Researcher: The target is a terminase, with this sequence: MAGKRQPAASRWSNTPEYVELKNDMLDDLDTRGLVGRQYTDKVQEYMNLWCWLKMLNEDVVTRGVYVEYSNGATQKGTTDNKSLTIATRVSAQMLNIWTALGFREQATSSRPQTGGEDDEL

The starting binder is this nanobody: EVQLVESGGGVVQPGGSLRLSCAASGTIFSAYSMYWYRQAAGIERELIAAIDFFDLIDYVDSVKGRFTISRDNSENTMYLQMNSLRAEDTGLYYCARAYPVPVVKPGPSDASSWGQGTLVTVSS

Modelled complex:
Amino acid sequence: MAGKRQPAASRWSNTPEYVELKNDMLDDLDTRGLVGRQYTDKVQEYMNLWCWLKMLNEDVVTRGVYVEYSNGATQKGTTDNKSLTIATRVSAQMLNIWTALGFREQATSSRPQTGGEDDEL
Amino acid sequence: EVQLVESGGGVVQPGGSLRLSCAASGTIFSAYSMYWYRQAAGIERELIAAIDFFDLIDYVDSVKGRFTISRDNSENTMYLQMNSLRAEDTGLYYCARAYPVPVVKPGPSDASSWGQGTLVTVSS
Repeated sequence: MAGKRQPAASRWSNTPEYVELKNDMLDDLDTRGLVGRQYTDKVQEYMNLWCWLKMLNEDVVTRGVYVEYSNGATQKGTTDNKSLTIATRVSAQMLNIWTALGFREQATSSRPQTGGEDDEL
Repeated sequence: EVQLVESGGGVVQPGGSLRLSCAASGTIFSAYSMYWYRQAAGIERELIAAIDFFDLIDYVDSVKGRFTISRDNSENTMYLQMNSLRAEDTGLYYCARAYPVPVVKPGPSDASSWGQGTLVTVSS
């Protein structure tokens, strides 16, 4: 079993875009007093997913949403670009992390009501 | 320091066209998602067009087919081509930069940086 070169995420991890975004997120968390490993680890996970989306987008831009395949000389056709499908799952996880880091205010984050004890004033 | 500067607003007759620009400095657009918002008098800002960090484009229904968002990452500039303008398009148009998360309907609190806006007036 030959090891494969790991694709992609390292290509983006040295870019000015990557460095700016990561530092911007860490600075934002710091100004909100959200410090510690639980936050910096989630930022790193987010940045890994960001790298994946950049690469998947490059593939979709280059090859389109449908791609040709060839199974030897006798079978050719088109199929969905798998990068688009994977991008949907990666996007969902990025949203989950982003929300967990408090970048999006919860629409229904009402506190549990204790006003019942106060007679619904 | 991140600065977003909108330009291209003006007074135009109904049915006319304008092209807005949003030039950025102190940031790299391709790392982020970018939005156009508009604000009519007495109303909260509303999203009208979005282009994500991986170039997914979306529009609010009222501008689909009339407005076109685009981005030139090498010039760090975003554009909004507005055609077939109507009186209800009158308002202050803002560009905004947001963290690159694929949200279906980003609100104003999702933006990390804002421009000061460019005024579009559609009147005879």

Modeller: All structures and outcomes here are computed predictions, with no measurement to confirm them.

Researcher: Numbering each chain sequentially, the first trial is F53R in the binder's CDR2. How does it fare?

Modeller: It scores far below the starting design, which remains the template, meaning the best design so far. Binder Phe53 rests against the target's Trp50, Leu53 and Met94, whereas the arginine variant cannot be placed reliably. A charged group probably suits this hydrophobic patch poorly.

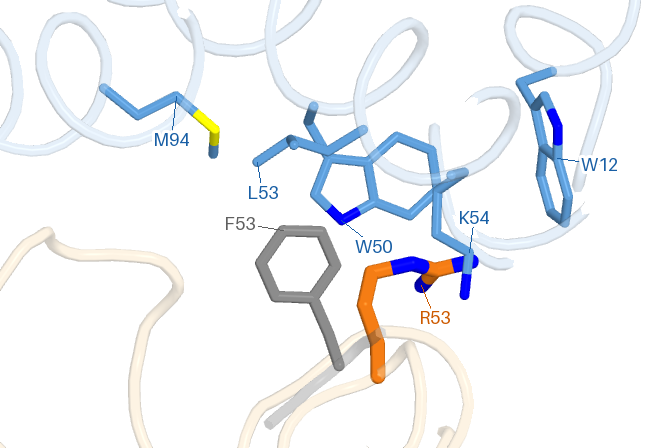
F53R overlaid on the earlier pose, with the old side chain gray, the new one orange, and target Trp50, Leu53, Met94 and their neighbours blue. In every panel, a dashed line is a polar contact in that particular model; some don't hold up in repeat predictions, and the text doesn't count them.

Researcher: What about P100M in CDR3?

Modeller: That also scores far below the template. Binder Pro100 nestles against target Leu21, Tyr46 and Trp50, and its backbone hydrogen bonds to Tyr46. The variant has no dependable pose. Methionine is hydrophobic too, so proline's compact shape or its restraint on the loop may be what matters.

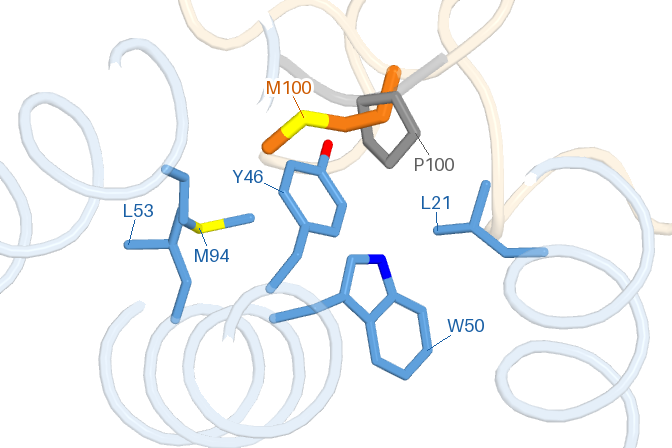
P100M beside target Leu21, Tyr46 and Trp50.

Researcher: And S30K in CDR1?

Modeller: The variant scores below the template. Binder Ser30 hydrogen bonds to target Glu17. Lysine makes a salt bridge there, reaches target Trp12 and keeps the backbone hydrogen bond to target Lys54. These contacts look favorable and do not explain the drop.

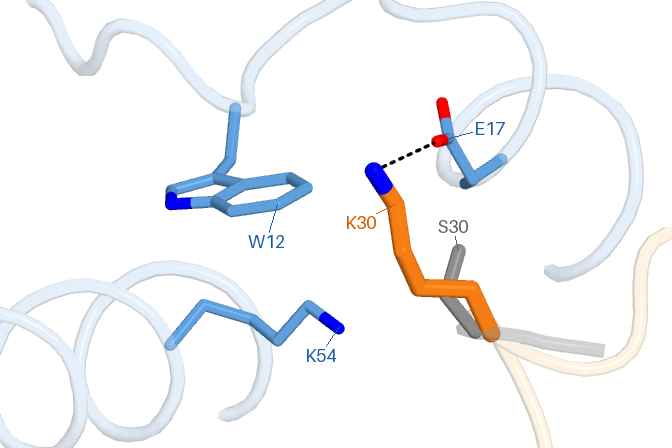
S30K with target Trp12, Glu17 and Lys54.

Researcher: Suppose S30Q, F53R and R97K come together, one in each CDR.

Modeller: Together they score far below the template, and their placement is uncertain. Besides changing Ser30 and Phe53, this replaces binder Arg97, which forms salt bridges with target Glu20 and Asp24. F53R alone causes a large drop, so the effects of the other substitutions remain unknown.

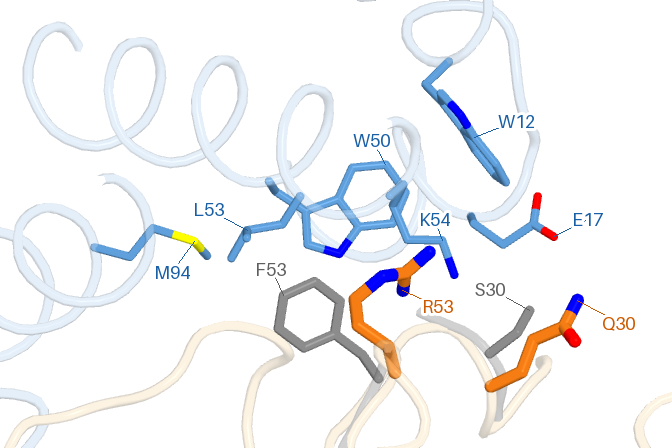
F53R and S30Q overlaid on the earlier pose, near target Glu17, Trp50 and Leu53.

Researcher: How does P102R in CDR3 do?

Modeller: It scores below the template. Binder Pro102 lies against Ser91 on a target helix, and the model cannot settle where the arginine variant sits. A long, charged side chain may fit badly here, or the loop may miss proline's stiffness.

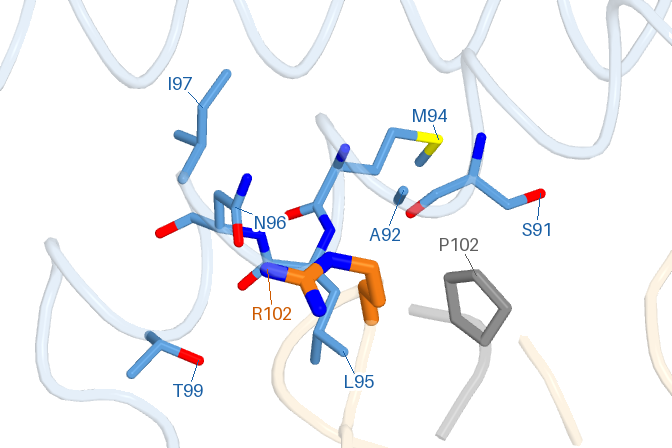
P102R overlaid on the earlier pose, near target Ser91, Met94 and Leu95.

Researcher: What happens with T27F in CDR1 plus P100A and V101S in CDR3?

Modeller: This combination scores far below the template and gives no trustworthy pose. Binder Thr27 had a hydrogen bond to target Glu20, which a phenylalanine side chain cannot make. The binder also gives up the Pro100 ring and Val101, which lay against target Leu95 and Trp98. Any of these losses could contribute.

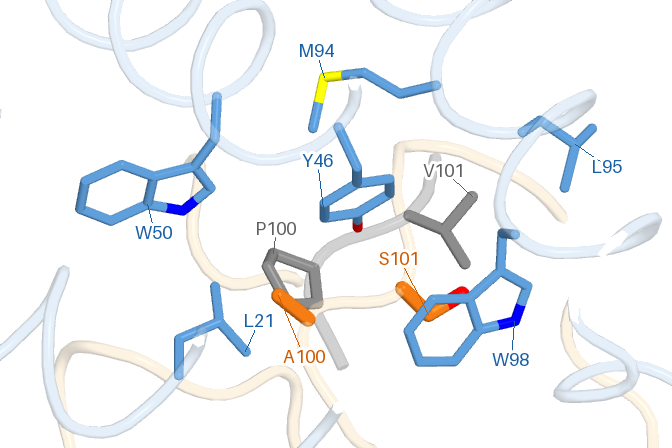
P100A and V101S with target Tyr46, Trp50, Leu95 and Trp98.

Researcher: And S30E, F53M and V101I, spread across the three loops?

Modeller: They score far below the template, again without a reliable placement. Glutamate at binder position 30 might repel target Glu17. The other substitutions stay hydrophobic but change the shapes presented to target Trp50 and Trp98. The trial cannot separate these effects.

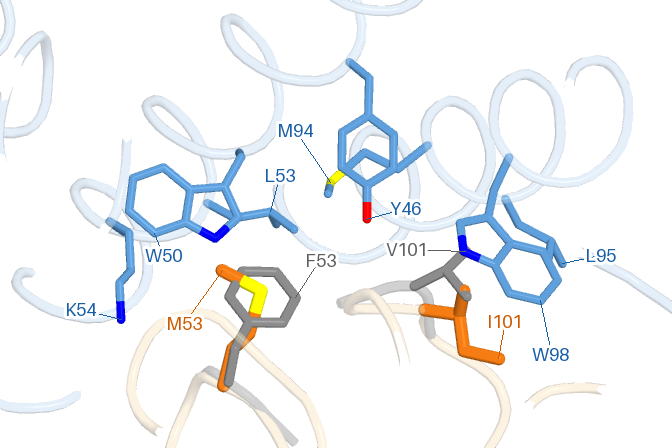
F53M and V101I with target Trp50, Leu53, Leu95 and Trp98.

Researcher: K105E reverses a charge in CDR3. What follows?

Modeller: It scores about level with the template and is not kept. Binder Lys105 has no lasting contact with the target, and glutamate only grazes target Arg104. The position seems too peripheral for its charge to matter much.

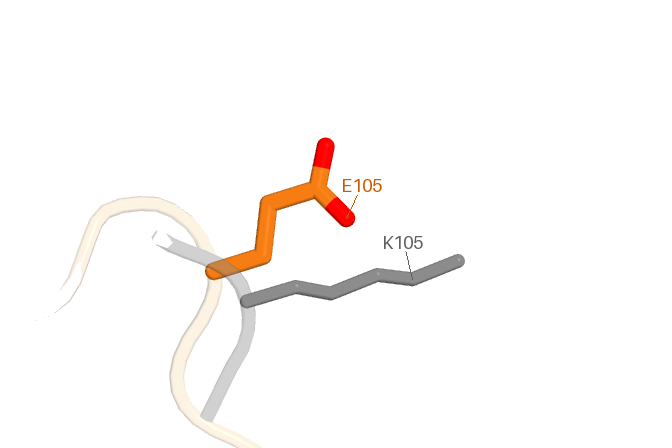
K105E, with no target residue near enough to draw.

Researcher: What does F54V in CDR2 do?

Modeller: It scores above the template and takes its place. Binder Phe54 touched target Leu53 and Asn57. Valine keeps both, adds target Lys54 and hydrogen bonds through its backbone to Asn57, although binder Val103 loses contact with target Arg104. The smaller side chain plausibly lets the loop settle closer to the helix.

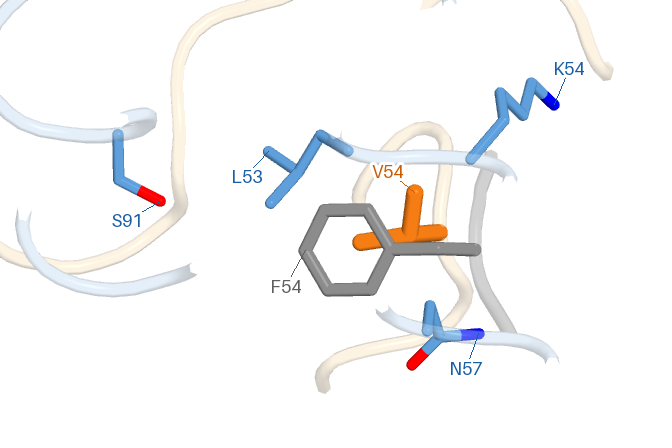
F54V beside target Leu53, Lys54 and Asn57.

Researcher: With Val54 carried forward, how about A111M in CDR3?

Modeller: The score is essentially unchanged, so the template keeps alanine. Neither side chain makes a persistent contact with the target, so the extra hydrophobic bulk presumably has nothing there to cover.

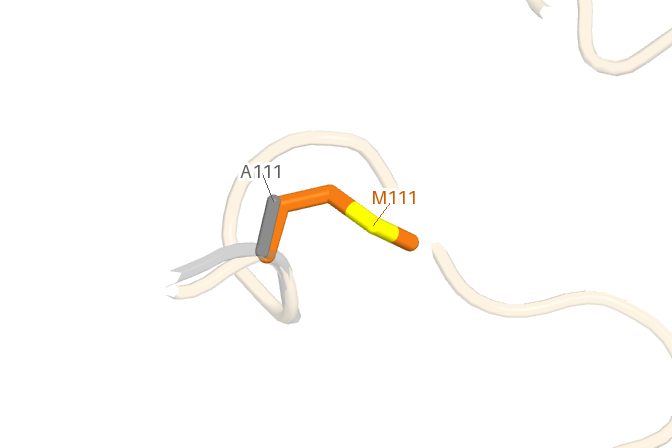
A111M, with no target residue within drawing range.

Researcher: And Y32L in CDR1?

Modeller: That scores far below the template. Binder Tyr32 hydrogen bonds to target Glu20 and Asp24 while lying against Glu20 and Leu21. Leucine has no hydroxyl and only brushes Leu21. The pose shifts, and binder Arg97 loses its salt bridge to target Glu20. New contacts, from binder Thr27 to target Glu20 and binder Ala31 to target Leu21, apparently cannot compensate.

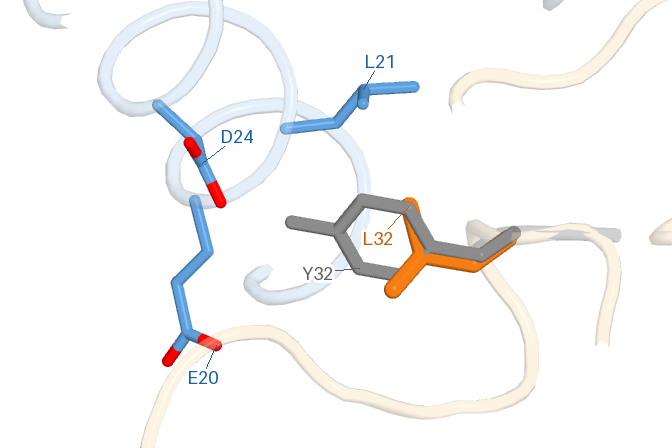
Y32L with target Glu20, Leu21 and Asp24.

Researcher: What about A31L in CDR1 with Y99F and D110G in CDR3?

Modeller: The set scores far below the template. Binder Leu31 still touches target Glu17 and Trp50, but lacks alanine's backbone hydrogen bond to Trp50. Binder Phe99 loses tyrosine's hydrogen bonds to target Asp24, and binder Gly110 only skims target Trp98, where aspartate had rested. The pose moves, separating binder Thr27 from its hydrogen bond partner, target Glu20, and binder Ile28 from target Pro16 and Glu17. No single substitution can be blamed.

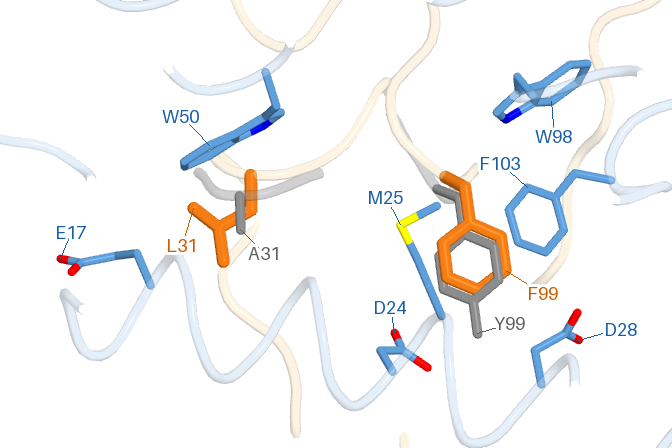
Y99F and A31L with target Glu17, Asp24, Trp50 and Trp98.

Researcher: How does S109R in CDR3 compare?

Modeller: It scores on a par with the template, which stays. Binder Ser109 grazes target Glu105, and arginine extends that faint contact to target Phe103 and Arg104, seemingly without gaining a firm hold.

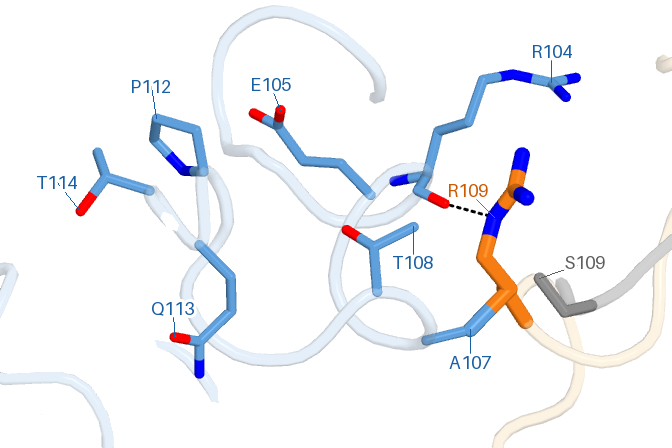
S109R near target Arg104, Glu105 and Ala107.

Researcher: And Y99F, G107Q and S109L, all in CDR3?

Modeller: This variant scores above the template, and all three substitutions are carried forward. Binder Phe99 gives up the hydrogen bonds to target Asp24 but still lies against target Leu21, Asp24, Met25 and Phe103. It adds target Asp28 and trades packing against target Trp98 for a backbone hydrogen bond.

Binder Gln107 brushes target Arg104, where glycine had no steady contact, and binder Leu109 lightly meets target Phe103, Arg104 and Ala107. The gain belongs to the group, since Y99F is never tried alone and also appears in a losing combination.

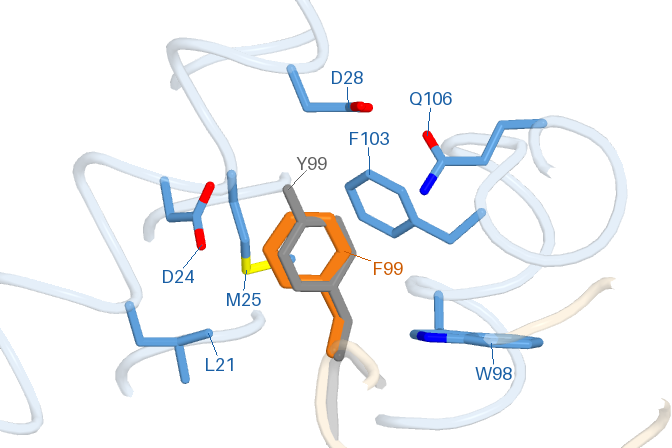
Y99F among target Leu21, Asp24, Met25, Asp28, Trp98 and Phe103.

Researcher: On that template, what do F99R, P102L and L109Q do in the same loop?

Modeller: They score far below it. The binder shifts, and its Arg99 meets target Glu105, away from the largely hydrophobic site that phenylalanine filled. Binder Pro102 had rested on target Ser91 and Met94, whereas leucine contacts target Ala87 and Thr88, with a backbone hydrogen bond to Ser91. Binder Gln109 has no stable partner. Losing the aromatic ring is a plausible cause, though the other substitutions may share in it.

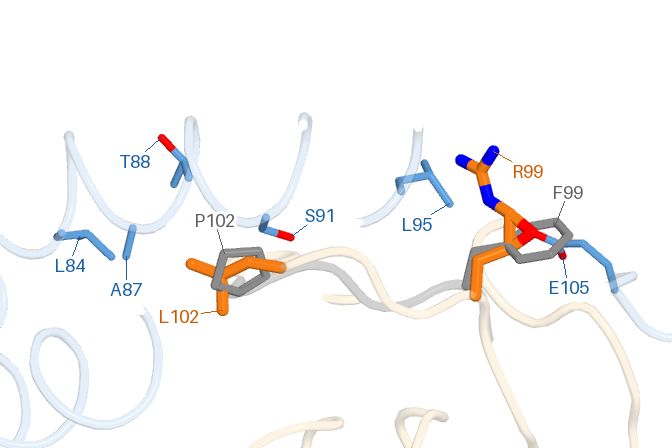
F99R and P102L, with the old binder overlaid on the new pose, near target Ala87, Thr88, Ser91 and Glu105.

Researcher: What about A31S in CDR1?

Modeller: It scores below the template, so alanine stays. Binder Ala31 sits against target Glu17, while serine hydrogen bonds to that residue's backbone. The bond from the binder's backbone to target Trp50 survives, but the pose shifts. It also shifts in the combination containing A31L, which suggests there is little room for more than a methyl group.

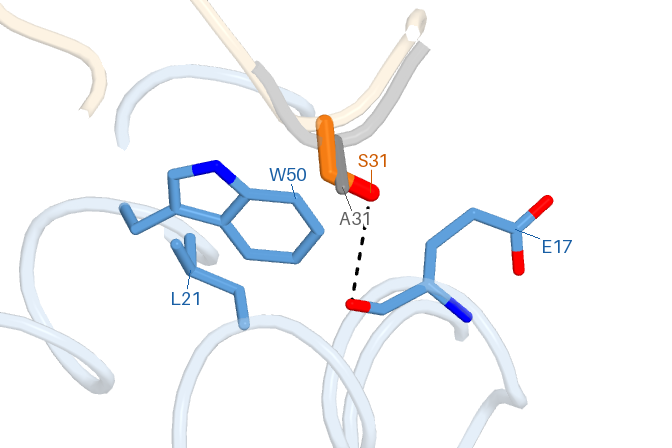
A31S beside target Glu17, Leu21 and Trp50.

Researcher: Which design is best overall?

Modeller: The one carrying F54V, Y99F, G107Q and S109L. It scores far above the starting design, and its interface is predicted with confidence. Its sequence is: EVQLVESGGGVVQPGGSLRLSCAASGTIFSAYSMYWYRQAAGIERELIAAIDFVDLIDYVDSVKGRFTISRDNSENTMYLQMNSLRAEDTGLYYCARAFPVPVVKPQPLDASSWGQGTLVTVSS

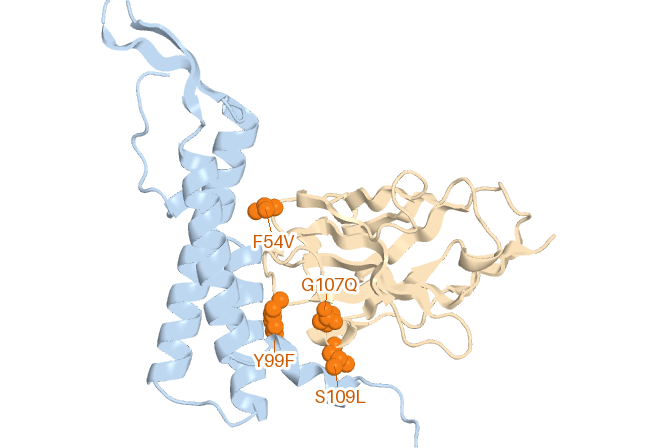
The final complex, with the target pale blue, the binder pale orange and the side chains that differ from the start as orange spheres.

Researcher: What does this target want from a binder?

Modeller: The predictions favor polar partners for the target's acidic Glu20 and Asp24. On the binder, that means hydrogen bonds from Tyr32 and a positive charge from Arg97, with Thr27 also reaching Glu20. Of these, only Tyr32 is tested alone.

For the target's hydrophobic surface, including Leu21, Trp50, Leu53, Met94 and Trp98, they favor aromatic rings at binder positions 53 and 99, prolines at 100 and 102, and compact valines at 54 and, less certainly, 101. Small side chains do best at binder positions 30 and 31, while the single substitutions at 105, 109 and 111 make little difference.

The predictions argue against putting arginine into the hydrophobic contacts, replacing either of those prolines, enlarging positions 30 and 31, or exchanging binder Tyr32 for a side chain that cannot hydrogen bond to the acidic pair.